# Predicted effects of CDR changes in a nanobody against a Nocardia TerD family protein

The target is a TerD family protein from Nocardia, possibly a single domain of a longer chain. The family is best known from bacterial tellurite resistance. The binder is a nanobody (VHH) of 120 residues. Every structure and outcome below was computed, and none has been tested at the bench.

Target sequence: MSVPLLDGDGAPLDCVEWALGWDSLESALGVEVDPGVAVANRFDVNLAALMFSGEQLVDVVFHEHLMSADGAVRHTGDNLTGEGVGANEHILVDLSRISDAVTSIFFTATSYTAMPFTEIPNSYCRVTDPTTLLDIARYTLTGSSDTAFVVGKLTRTPVEWVFAGIGVGAPATHVAEMVPYLAPYLP

Starting nanobody sequence: DVQLVESGGGLVQPGGSLRLSCAASGDVFSIIREGWYRQAPGKQRELVATIEFYGLPDYADSVKGRFTISRDNAKNTVYLQMNSLRPEDTAVYYCNALRPIGGPIKRDYWGQGTLVTVSS

Co-folded model of the target and the binder:
């Protein structure tokens, strides 16, 4: 189901934020662990944005490429421990600055260590209006036996961007492996 | 597994052009980066150009403005257009593909190489 990205007054949003969160090993166990154990048992979950022009992939924002060429999509960087308050990784999308060639943007979450989401404590994705911090959508990932998740997509229409939740798992362990799983959802 | 086959090498005069091709087969849908490396006699293999699965190219400083990497996804083929060739471009050129094989673990695949000789 596609919904327009609008503020409380019905005006188009300028920005949306995708956030990915999970608990650290220490938080999940309720104890501190040695740094070597923490590194060896890290949950390496990464949020990614895949930008399409029609059916053509034209840019990807993820932990190895933190900003889109047009400057509109920006990743906060990889969080290897899950420590901190709130979500661990963020992608900010400036809808007003997205290159005219881009027709859709997909958001995915991937467990790079190949640990399925059932084993990553309290994992979730949310889509928010960053000016109000209110959720547009929220997905619990912990119940999935897959290693990757297609969260949703933004689609350009002649008048506005719209959001559609997708919410399906995939067996990928790298964002590049997600591309075939996005094909059914391309316009 | 991925198999890479280069073609297009040969003898060319300084200032000339060549187009190298690298045809990929096998598990090509998970390749995350492709590239060209070269090795001149007595030297170590060096990076020439790469292209990410999302289309972003990168070049060694020595070839910027003269060489262009591109990909034809329908043919699973990567090209290196080499213009304004110089004698120092003489080398065996190797195609490379990088593929994830499990989580953070990635494997490089290499072709057998194609010789480019730039000589009057």
């Amino acid at each position: 189901m596609s919904v327009p990205l609008l503020d409380g007054d019905g005006a188009p949003l300028d920005c949306v934020e995708w956030a990915l969160g999970w608990d650290s090993l220490e938080s999940a166990l309720g104890v501190e662990v040695d740094p070597g154990v923490a590194v060896a048992n890290r949950f390496d979950v990464n949020l990614a944005a895949l930008m399409f022009s029609g059916e053509q992939l034209v840019d990807v924002v993820f932990h190895e490429h933190l900003m889109s060429a047009d400057g509109a999509v920006r990743h906060t960087g990889d969080n290897l421990t899950g420590e901190g308050v709130g979500a661990n990784e963020h992608i900010l999308v400036d809808l007003s600055r997205i290159s005219d060639a881009v027709t859709s943007i997909f958001f995915t979450a991937t467990s790079y260590t190949a640990m399925p989401f059932t084993e990553i404590p309290n994992s979730y994705c949310r889509v928010t209006d960053p000016t109000t911090l209110l959720d547009i959508a929220r997905y619990t990932l912990t119940g999935s036996s897959d290693t990757a998740f297609v969260v949703g997509k933004l689609t350009r229409t002649p008048v506005e961007w719209v959001f559609a939740g997708i919410g399906v798992g995939a067996p990928a362990t790298h964002v590049a492996e997600m591309v075939p799983y996005l094909a059914p959802y391309l316009p | 597994d991925v198999q890479l086959v280069e073609s297009g090498g040969g003898l060319v005069q300084p200032g000339g052009s060549l187009r190298l091709s690298c045809a990929a087969s096998g598990d090509v849908f998970s390749i995350i980066r492709e590239g060209w490396y070269r090795q001149a006699p007595g030297k170590q293999r060096e990076l020439v150009a790469t292209i990410e699965f999302y289309g972003l190219p990168d070049y060694a400083d020595s070839v910027k403005g003269r060489f262009t990497i591109s990909r034809d996804n329908a043919k699973n083929t990567v090209y290196l257009q080499m213009n304004s060739l110089r004698p120092e471009d003489t080398a065996v050129y190797y195609c490379n593909a990088l593929r994830p094989i499990g989580g953070p673990i990635k494997r490089d695949y290499w072709g057998q190489g194609t010789l480019v000789t730039v000589s009057s």

Residues are numbered sequentially along each chain, not by an antibody scheme. The target site combines a mostly nonpolar strand (Leu57, Val58, Asp59, Val60), nearby loop residues Phe62, Glu64 and His65, a second loop at Tyr112 to Ala114, and a stretch running from Thr173 and His174 into a helix with Val175, Ala176, Glu177 and Pro180.

In the starting model, binder residues Phe53 and Tyr54 of CDR2 covered the strand, with Phe53 also reaching the helix. Ser30 and Ile32 of CDR1 lay near the helix. In CDR3, Pro100 met target His174 and Glu177, the backbone of Gly103 hydrogen-bonded to target Thr173, and Lys106 formed a salt bridge with target Glu64. This design was the first template; each trial was compared with the template of the moment.

## 1. I32V

This change shortened a nonpolar CDR1 side chain. Ile32 had rested against target His174 and Ala176. In our reading of the predictions, I32V was a non-event for binding, and the template stayed. The model did not place Val32 with confidence. Both residues are nonpolar and similar in shape, which may be why so little changed.

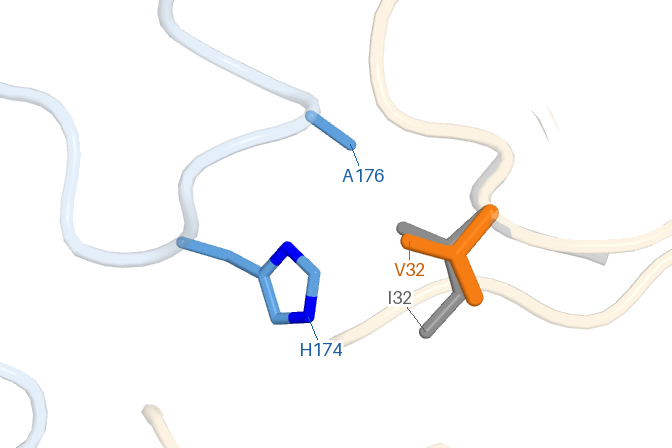
Close-up of I32V, with the old side chain in gray, the new one in orange and target residues His174 and Ala176 in blue. The close-ups each come from a single predicted structure, whose polar contacts are dashed; the text goes by what most predictions agree on, which may be fewer bonds.

## 2. I32T+F53V+G103P

Three loops were changed together. Ile32 touched target His174 and Ala176; Phe53 covered target Leu57, Val60, Val175 and Ala176; and the Gly103 backbone hydrogen-bonded to target Thr173. The triple variant was predicted to be a looser binder than the template, which was kept. None of the new residues was confidently positioned. Valine is much smaller than phenylalanine, so lost coverage at position 53 may have contributed, but the trial cannot separate the three changes.

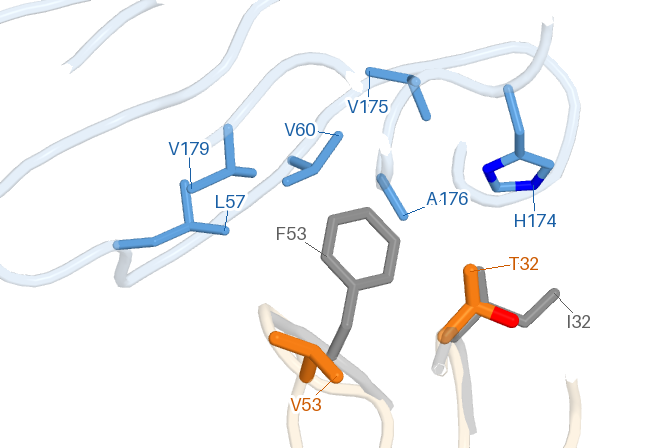
Close-up of I32T and F53V, laid onto the earlier design's pose, with target residues Leu57, Val60, His174, Val175, Ala176 and Val179.

## 3. G102R

Gly102 in CDR3 had no steady contact with the target, so this change added a long, charged side chain where there had been none. With G102R, the overall complex was predicted to be just as tightly bound, and the template stayed. The Arg102 side chain gained a modelled hydrogen bond to the backbone of target Thr113. One added polar contact at the edge of the site may simply be worth little by itself.

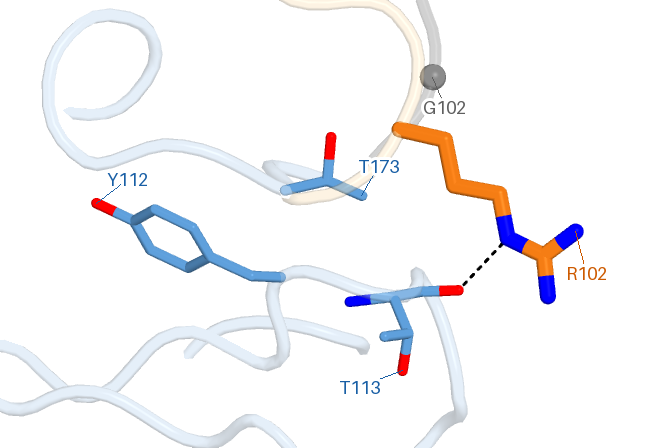
Close-up of G102R, with target residues Tyr112, Thr113 and Thr173.

## 4. F29Y+Y54V+G103S

Phe29 only grazed target Ala176. Tyr54 was far more engaged, lying against target Leu57, Asp59, Val60, Phe62 and His65, while the Gly103 backbone bonded to target Thr173. As a result of F29Y+Y54V+G103S, predicted affinity decreased, and the template was retained. All three new side chains were left uncertain in the model. Y54V removed an aromatic ring from the best-connected of these positions, a possible cause, though the changes were not tested apart.

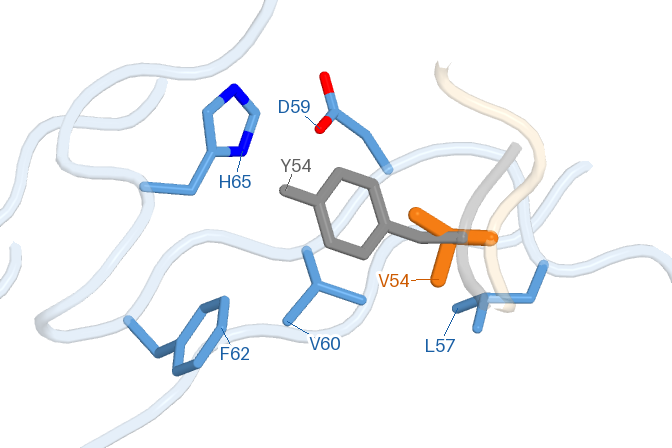
Close-up of Y54V, laid onto the earlier design's pose, with target residues Leu57, Asp59, Val60, Phe62 and His65.

## 5. F53R+P100Y+K106H

Phe53 covered target Leu57, Val60, Val175 and Ala176, Pro100 met target His174 and Glu177, and Lys106 paired with target Glu64. In our reading, F53R+P100Y+K106H was a predicted loss for binding, and the template stayed. No replacement settled into a confident position. F53R put a positive charge against a nonpolar patch, which is likely to be unfavorable, but the other two changes may have mattered as well.

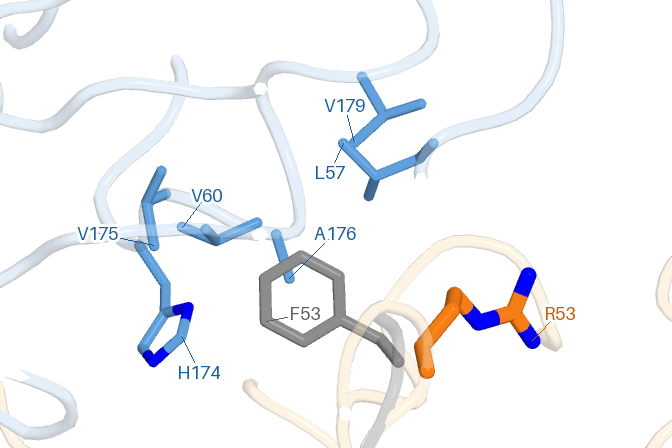
Close-up of F53R, laid onto the earlier design's pose, with target residues Leu57, Val60, His174, Val175, Ala176 and Val179.

## 6. F53H

Here position 53 was changed alone. Phe53 still covered target Leu57, Val60, Val175 and Ala176. The F53H variant was predicted to bind more loosely than the template, which was kept. His53 had no confident placement. Histidine keeps a ring, but a smaller and more polar one, and that probably suits these nonpolar neighbors less well.

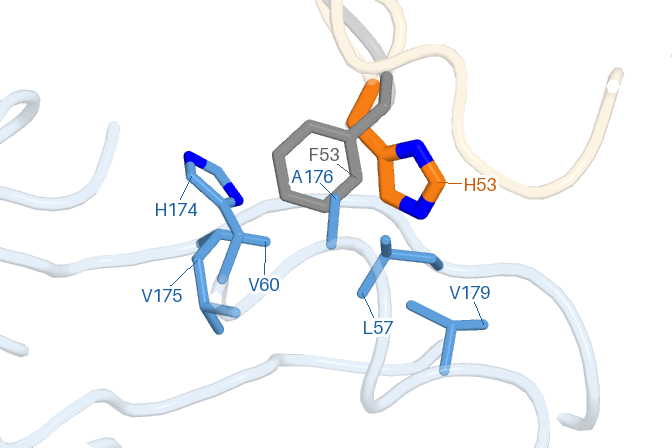
Close-up of F53H, laid onto the earlier design's pose, with target residues Leu57, Val60, His174, Val175, Ala176 and Val179.

## 7. S30Y+Y54W+G102A

Ser30 touched target Glu177, Tyr54 lay against target Leu57, Asp59, Val60, Phe62 and His65, and Gly102 had no steady partner. With S30Y+Y54W+G102A, the overall complex was predicted to be more loosely bound, and the template stayed. The model was unsure of all three new side chains. Tryptophan is aromatic but bulkier than tyrosine and lacks its hydroxyl, so it may have fitted less well; the combination leaves this open.

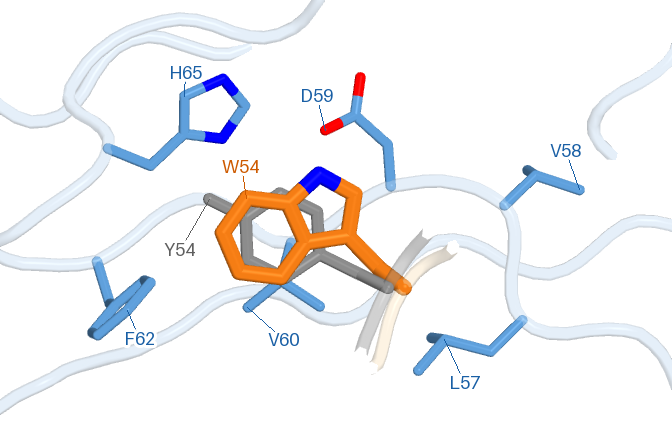
Close-up of Y54W, with target residues Leu57, Val58, Asp59, Val60, Phe62 and His65.

## 8. Y54T

This change isolated position 54, where Tyr54 still held its five target contacts: Leu57, Asp59, Val60, Phe62 and His65. As a result of Y54T, predicted affinity decreased, and the template was retained. Thr54 was not confidently placed. Threonine keeps a hydroxyl but has no ring, which suggests that the ring's broad surface matters here.

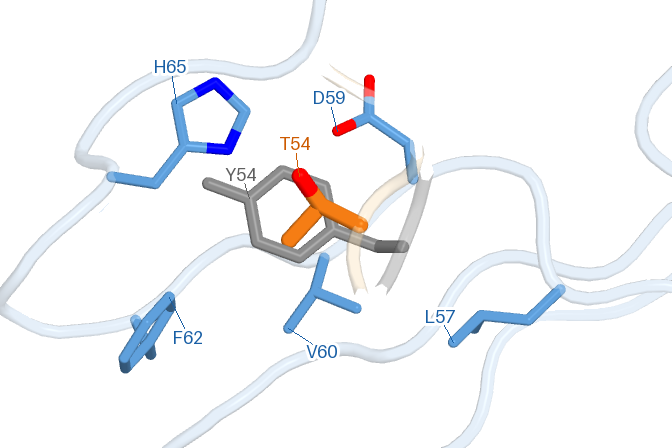
Close-up of Y54T, with target residues Leu57, Asp59, Val60, Phe62 and His65.

## 9. P100V

Pro100 in CDR3 touched target His174 and Glu177. In our reading, P100V was a predicted gain for binding, and the variant became the new template. Val100 kept the contact with target His174, though not the one with Glu177. Elsewhere, the binder's Ser30 gained a hydrogen bond to target Glu177, and Phe53 now reached target His174. Valine is a compact nonpolar residue like proline, so it could plausibly fill the same space while the neighboring contacts adjusted.

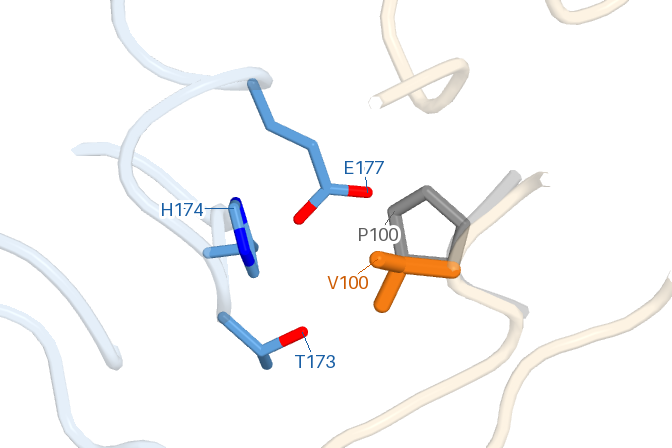
Close-up of P100V, with target residues Thr173, His174 and Glu177.

## 10. F53M

In the new template, Phe53 lay against target Val60, Phe62, His174, Val175 and Ala176. The F53M variant was predicted to be a much looser binder than the template, which was kept. Met53 had no confident position. Methionine is nonpolar and fairly long, so the missing aromatic ring is the likeliest reason.

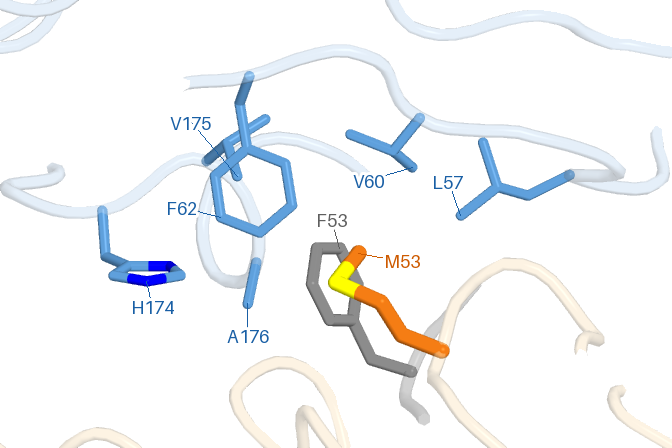
Close-up of F53M, with target residues Leu57, Val60, Phe62, His174, Val175 and Ala176.

## 11. S30Y+V100L+G103L

Ser30 touched and hydrogen-bonded to target Glu177, Val100 met target His174, and the Gly103 backbone bonded to target Thr173. With S30Y+V100L+G103L, the overall complex was predicted to be far more loosely bound, and the template stayed. None of the three larger side chains was placed with confidence. Added bulk is a reasonable suspect, but which position suffered most cannot be told.

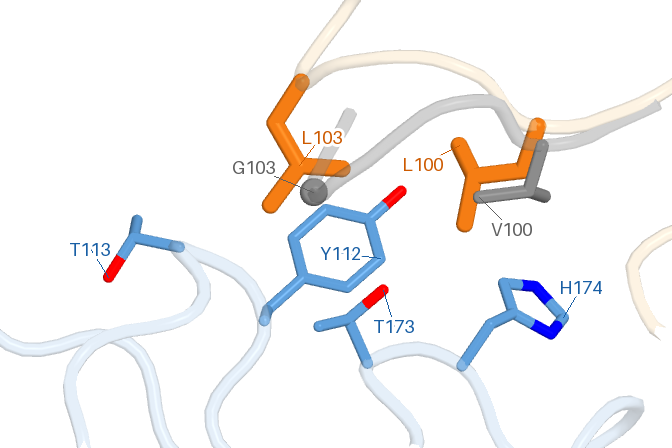
Close-up of V100L and G103L, laid onto the earlier design's pose, with target residues Tyr112, Thr113, Thr173 and His174.

## 12. Y54M

Tyr54 now contacted target Asp59, Val60, Phe62 and His65. As a result of Y54M, predicted affinity decreased sharply, and the template was retained. The position of Met54 was uncertain. Methionine offers length without a ring or a hydroxyl, and either absence could account for the loss.

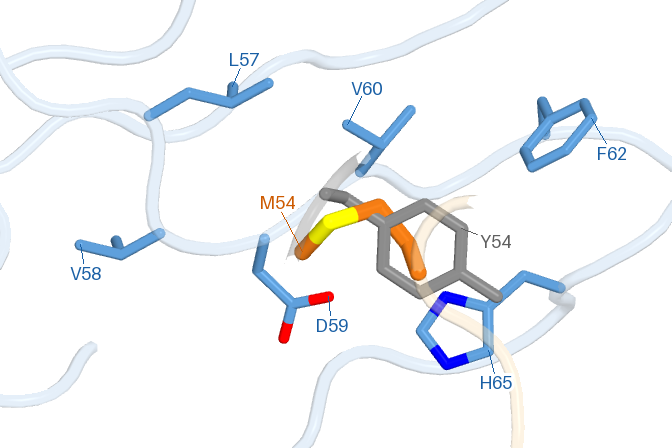
Close-up of Y54M, with target residues Leu57, Val58, Asp59, Val60, Phe62 and His65.

## 13. F53L

Phe53 contacted target Val60, Phe62, His174, Val175 and Ala176. In our reading, F53L was a large predicted loss for binding, and the template stayed. Leu53 was not confidently positioned. Leucine is nonpolar but smaller and not aromatic, so greasiness alone appears insufficient at this position.

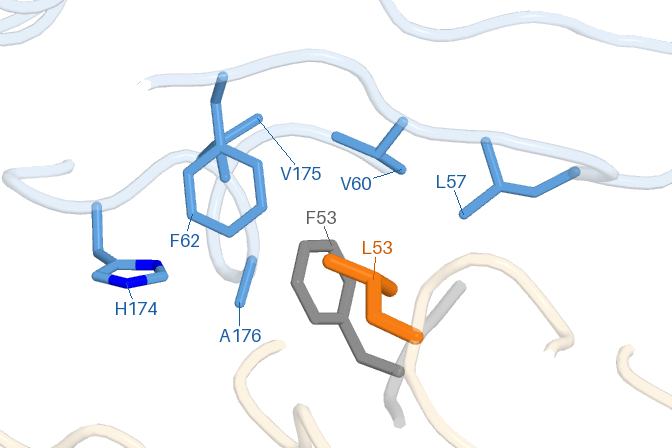
Close-up of F53L, with target residues Leu57, Val60, Phe62, His174, Val175 and Ala176.

## 14. F29I+I32Y+Y54R

Phe29 now touched target Pro180, Ile32 touched target His174, and Tyr54 met target Asp59, Val60, Phe62 and His65. The triple variant was predicted to bind far more loosely than the template, which was kept. All three new side chains lacked a confident placement. Y54R exchanged a ring for a flexible charged chain, a plausible contributor, but the trial does not isolate it.

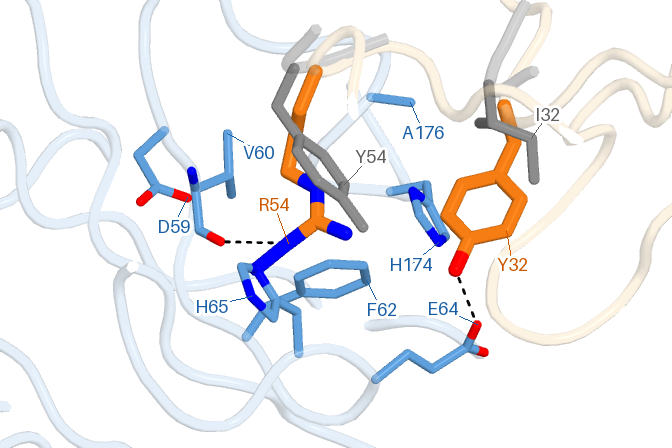
Close-up of I32Y and Y54R, with target residues Asp59, Val60, Phe62, Glu64, His65, His174 and Ala176.

## 15. G103I

This change tested position 103 alone, where the glycine's backbone hydrogen-bonded to target Thr173. With G103I, the overall complex was predicted to be more loosely bound, and the template stayed. Ile103 was not confidently placed. A bulky side chain where there had been none may have disturbed the close backbone contact.

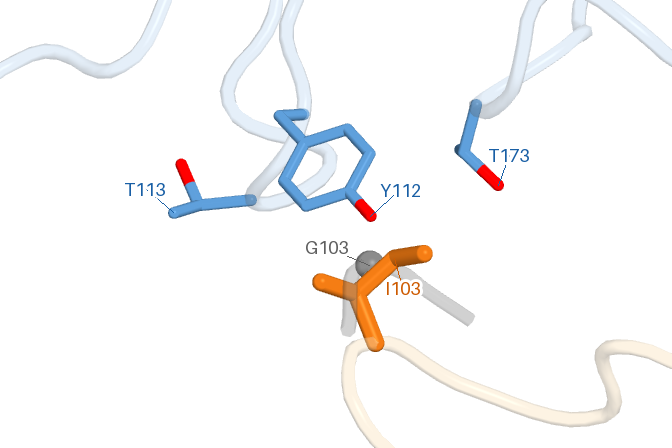
Close-up of G103I, with target residues Tyr112, Thr113 and Thr173.

## 16. I32L

Ile32 rested against target His174. As a result of I32L, predicted affinity held, and the template was retained. Leu32 kept the contact with target His174, while the Ser30 hydrogen bond to target Glu177 and the Phe53 contact with target His174 were no longer seen. Isoleucine and leucine are equal in size and both nonpolar, which fits the even result.

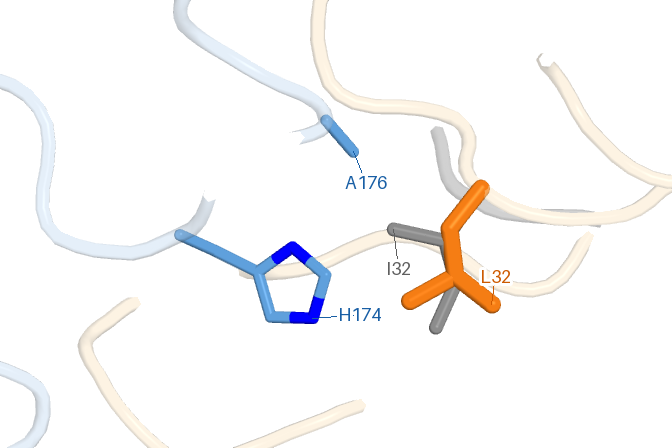
Close-up of I32L, with target residues His174 and Ala176.

## 17. F29N

Phe29 lay against target Pro180, and this change put a smaller, polar side chain there. In our reading, F29N was a large predicted gain for binding, and the variant became the new template. Asn29 still touched target Pro180. Tyr54 regained target Leu57 and Val100 regained target Glu177, but the Ser30 hydrogen bond to Glu177 and the Phe53 contact with His174 disappeared. These mixed shifts do not explain the size of the gain.

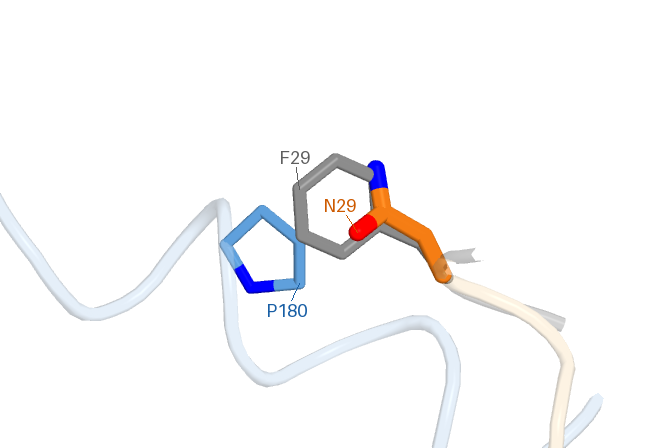
Close-up of F29N, with target residue Pro180.

## 18. S30G+I32V+G102R

Ser30 touched target Glu177, Ile32 touched target His174, and Gly102 only brushed target Thr173. The triple variant was predicted to be a tighter binder than the template and replaced it. Gly30 and Val32 made only slight contact, whereas Arg102 now lay against target Ala114. The Asn29 side chain gained a hydrogen bond to the backbone of target Glu177, and Phe53 gained target Phe62, while Tyr54 lost Leu57. I32V and G102R had each been neutral alone on the first template, and S30G was never tried alone, so the gain belongs to the set.

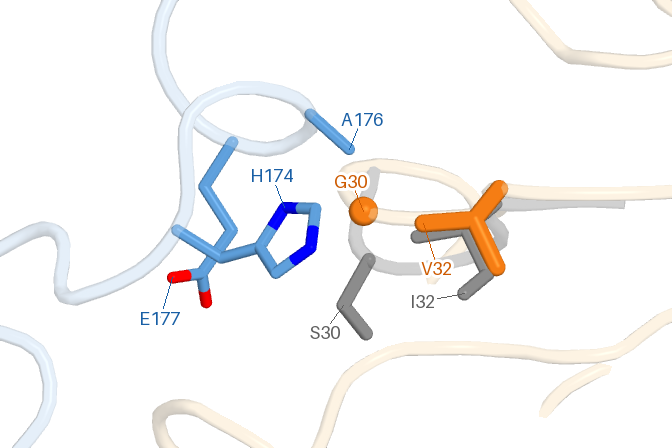
Close-up of S30G and I32V, with target residues His174, Ala176 and Glu177.

## The best design

The design from trial 18 was the best overall, with a predicted affinity far above that of the starting nanobody. It carries F29N, S30G, I32V, P100V and G102R.

Final nanobody sequence: DVQLVESGGGLVQPGGSLRLSCAASGDVNGIVREGWYRQAPGKQRELVATIEFYGLPDYADSVKGRFTISRDNAKNTVYLQMNSLRPEDTAVYYCNALRVIRGPIKRDYWGQGTLVTVSS

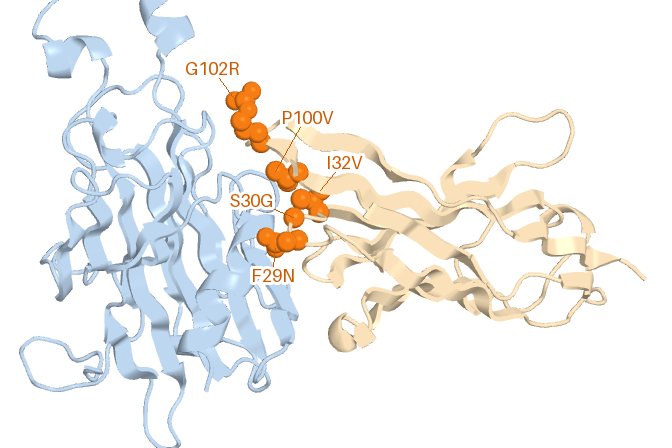
The whole final complex, with the target in pale blue, the binder in pale orange and the side chains that differ from the start as orange spheres.

## What this target wants from a binder

The predictions favor keeping two aromatic residues in CDR2. Position 53 wants a large, nonpolar ring against target Leu57, Val60, Phe62 and Ala176: histidine, methionine and leucine each lost alone, and valine and arginine lost in combinations. Position 54 wants tyrosine against target Asp59, Val60, Phe62 and His65. Threonine and methionine lost alone there, while valine, tryptophan and arginine lost only alongside other changes.

In CDR3, position 103 is best left as glycine, whose backbone bonds to target Thr173; isoleucine lost alone, and proline, serine and leucine lost in company. Position 100 favors compact valine near target His174 and Glu177, with the larger tyrosine and leucine unproven because they were tested only in losing sets. Arginine at 102 was tolerated and formed part of the best set. Lys106 was changed only once, in a losing set, so the value of its starting salt bridge to target Glu64 remains open.

In CDR1, asparagine at 29 gave the clearest gain, and in the final model it bonds to the backbone of target Glu177. Position 32 accepts valine or leucine with little effect. Glycine at 30 is supported only as part of the final set, and tyrosine there appeared only in losing ones. Above all, the predictions advise against giving up the CDR2 rings or adding bulk at Gly103.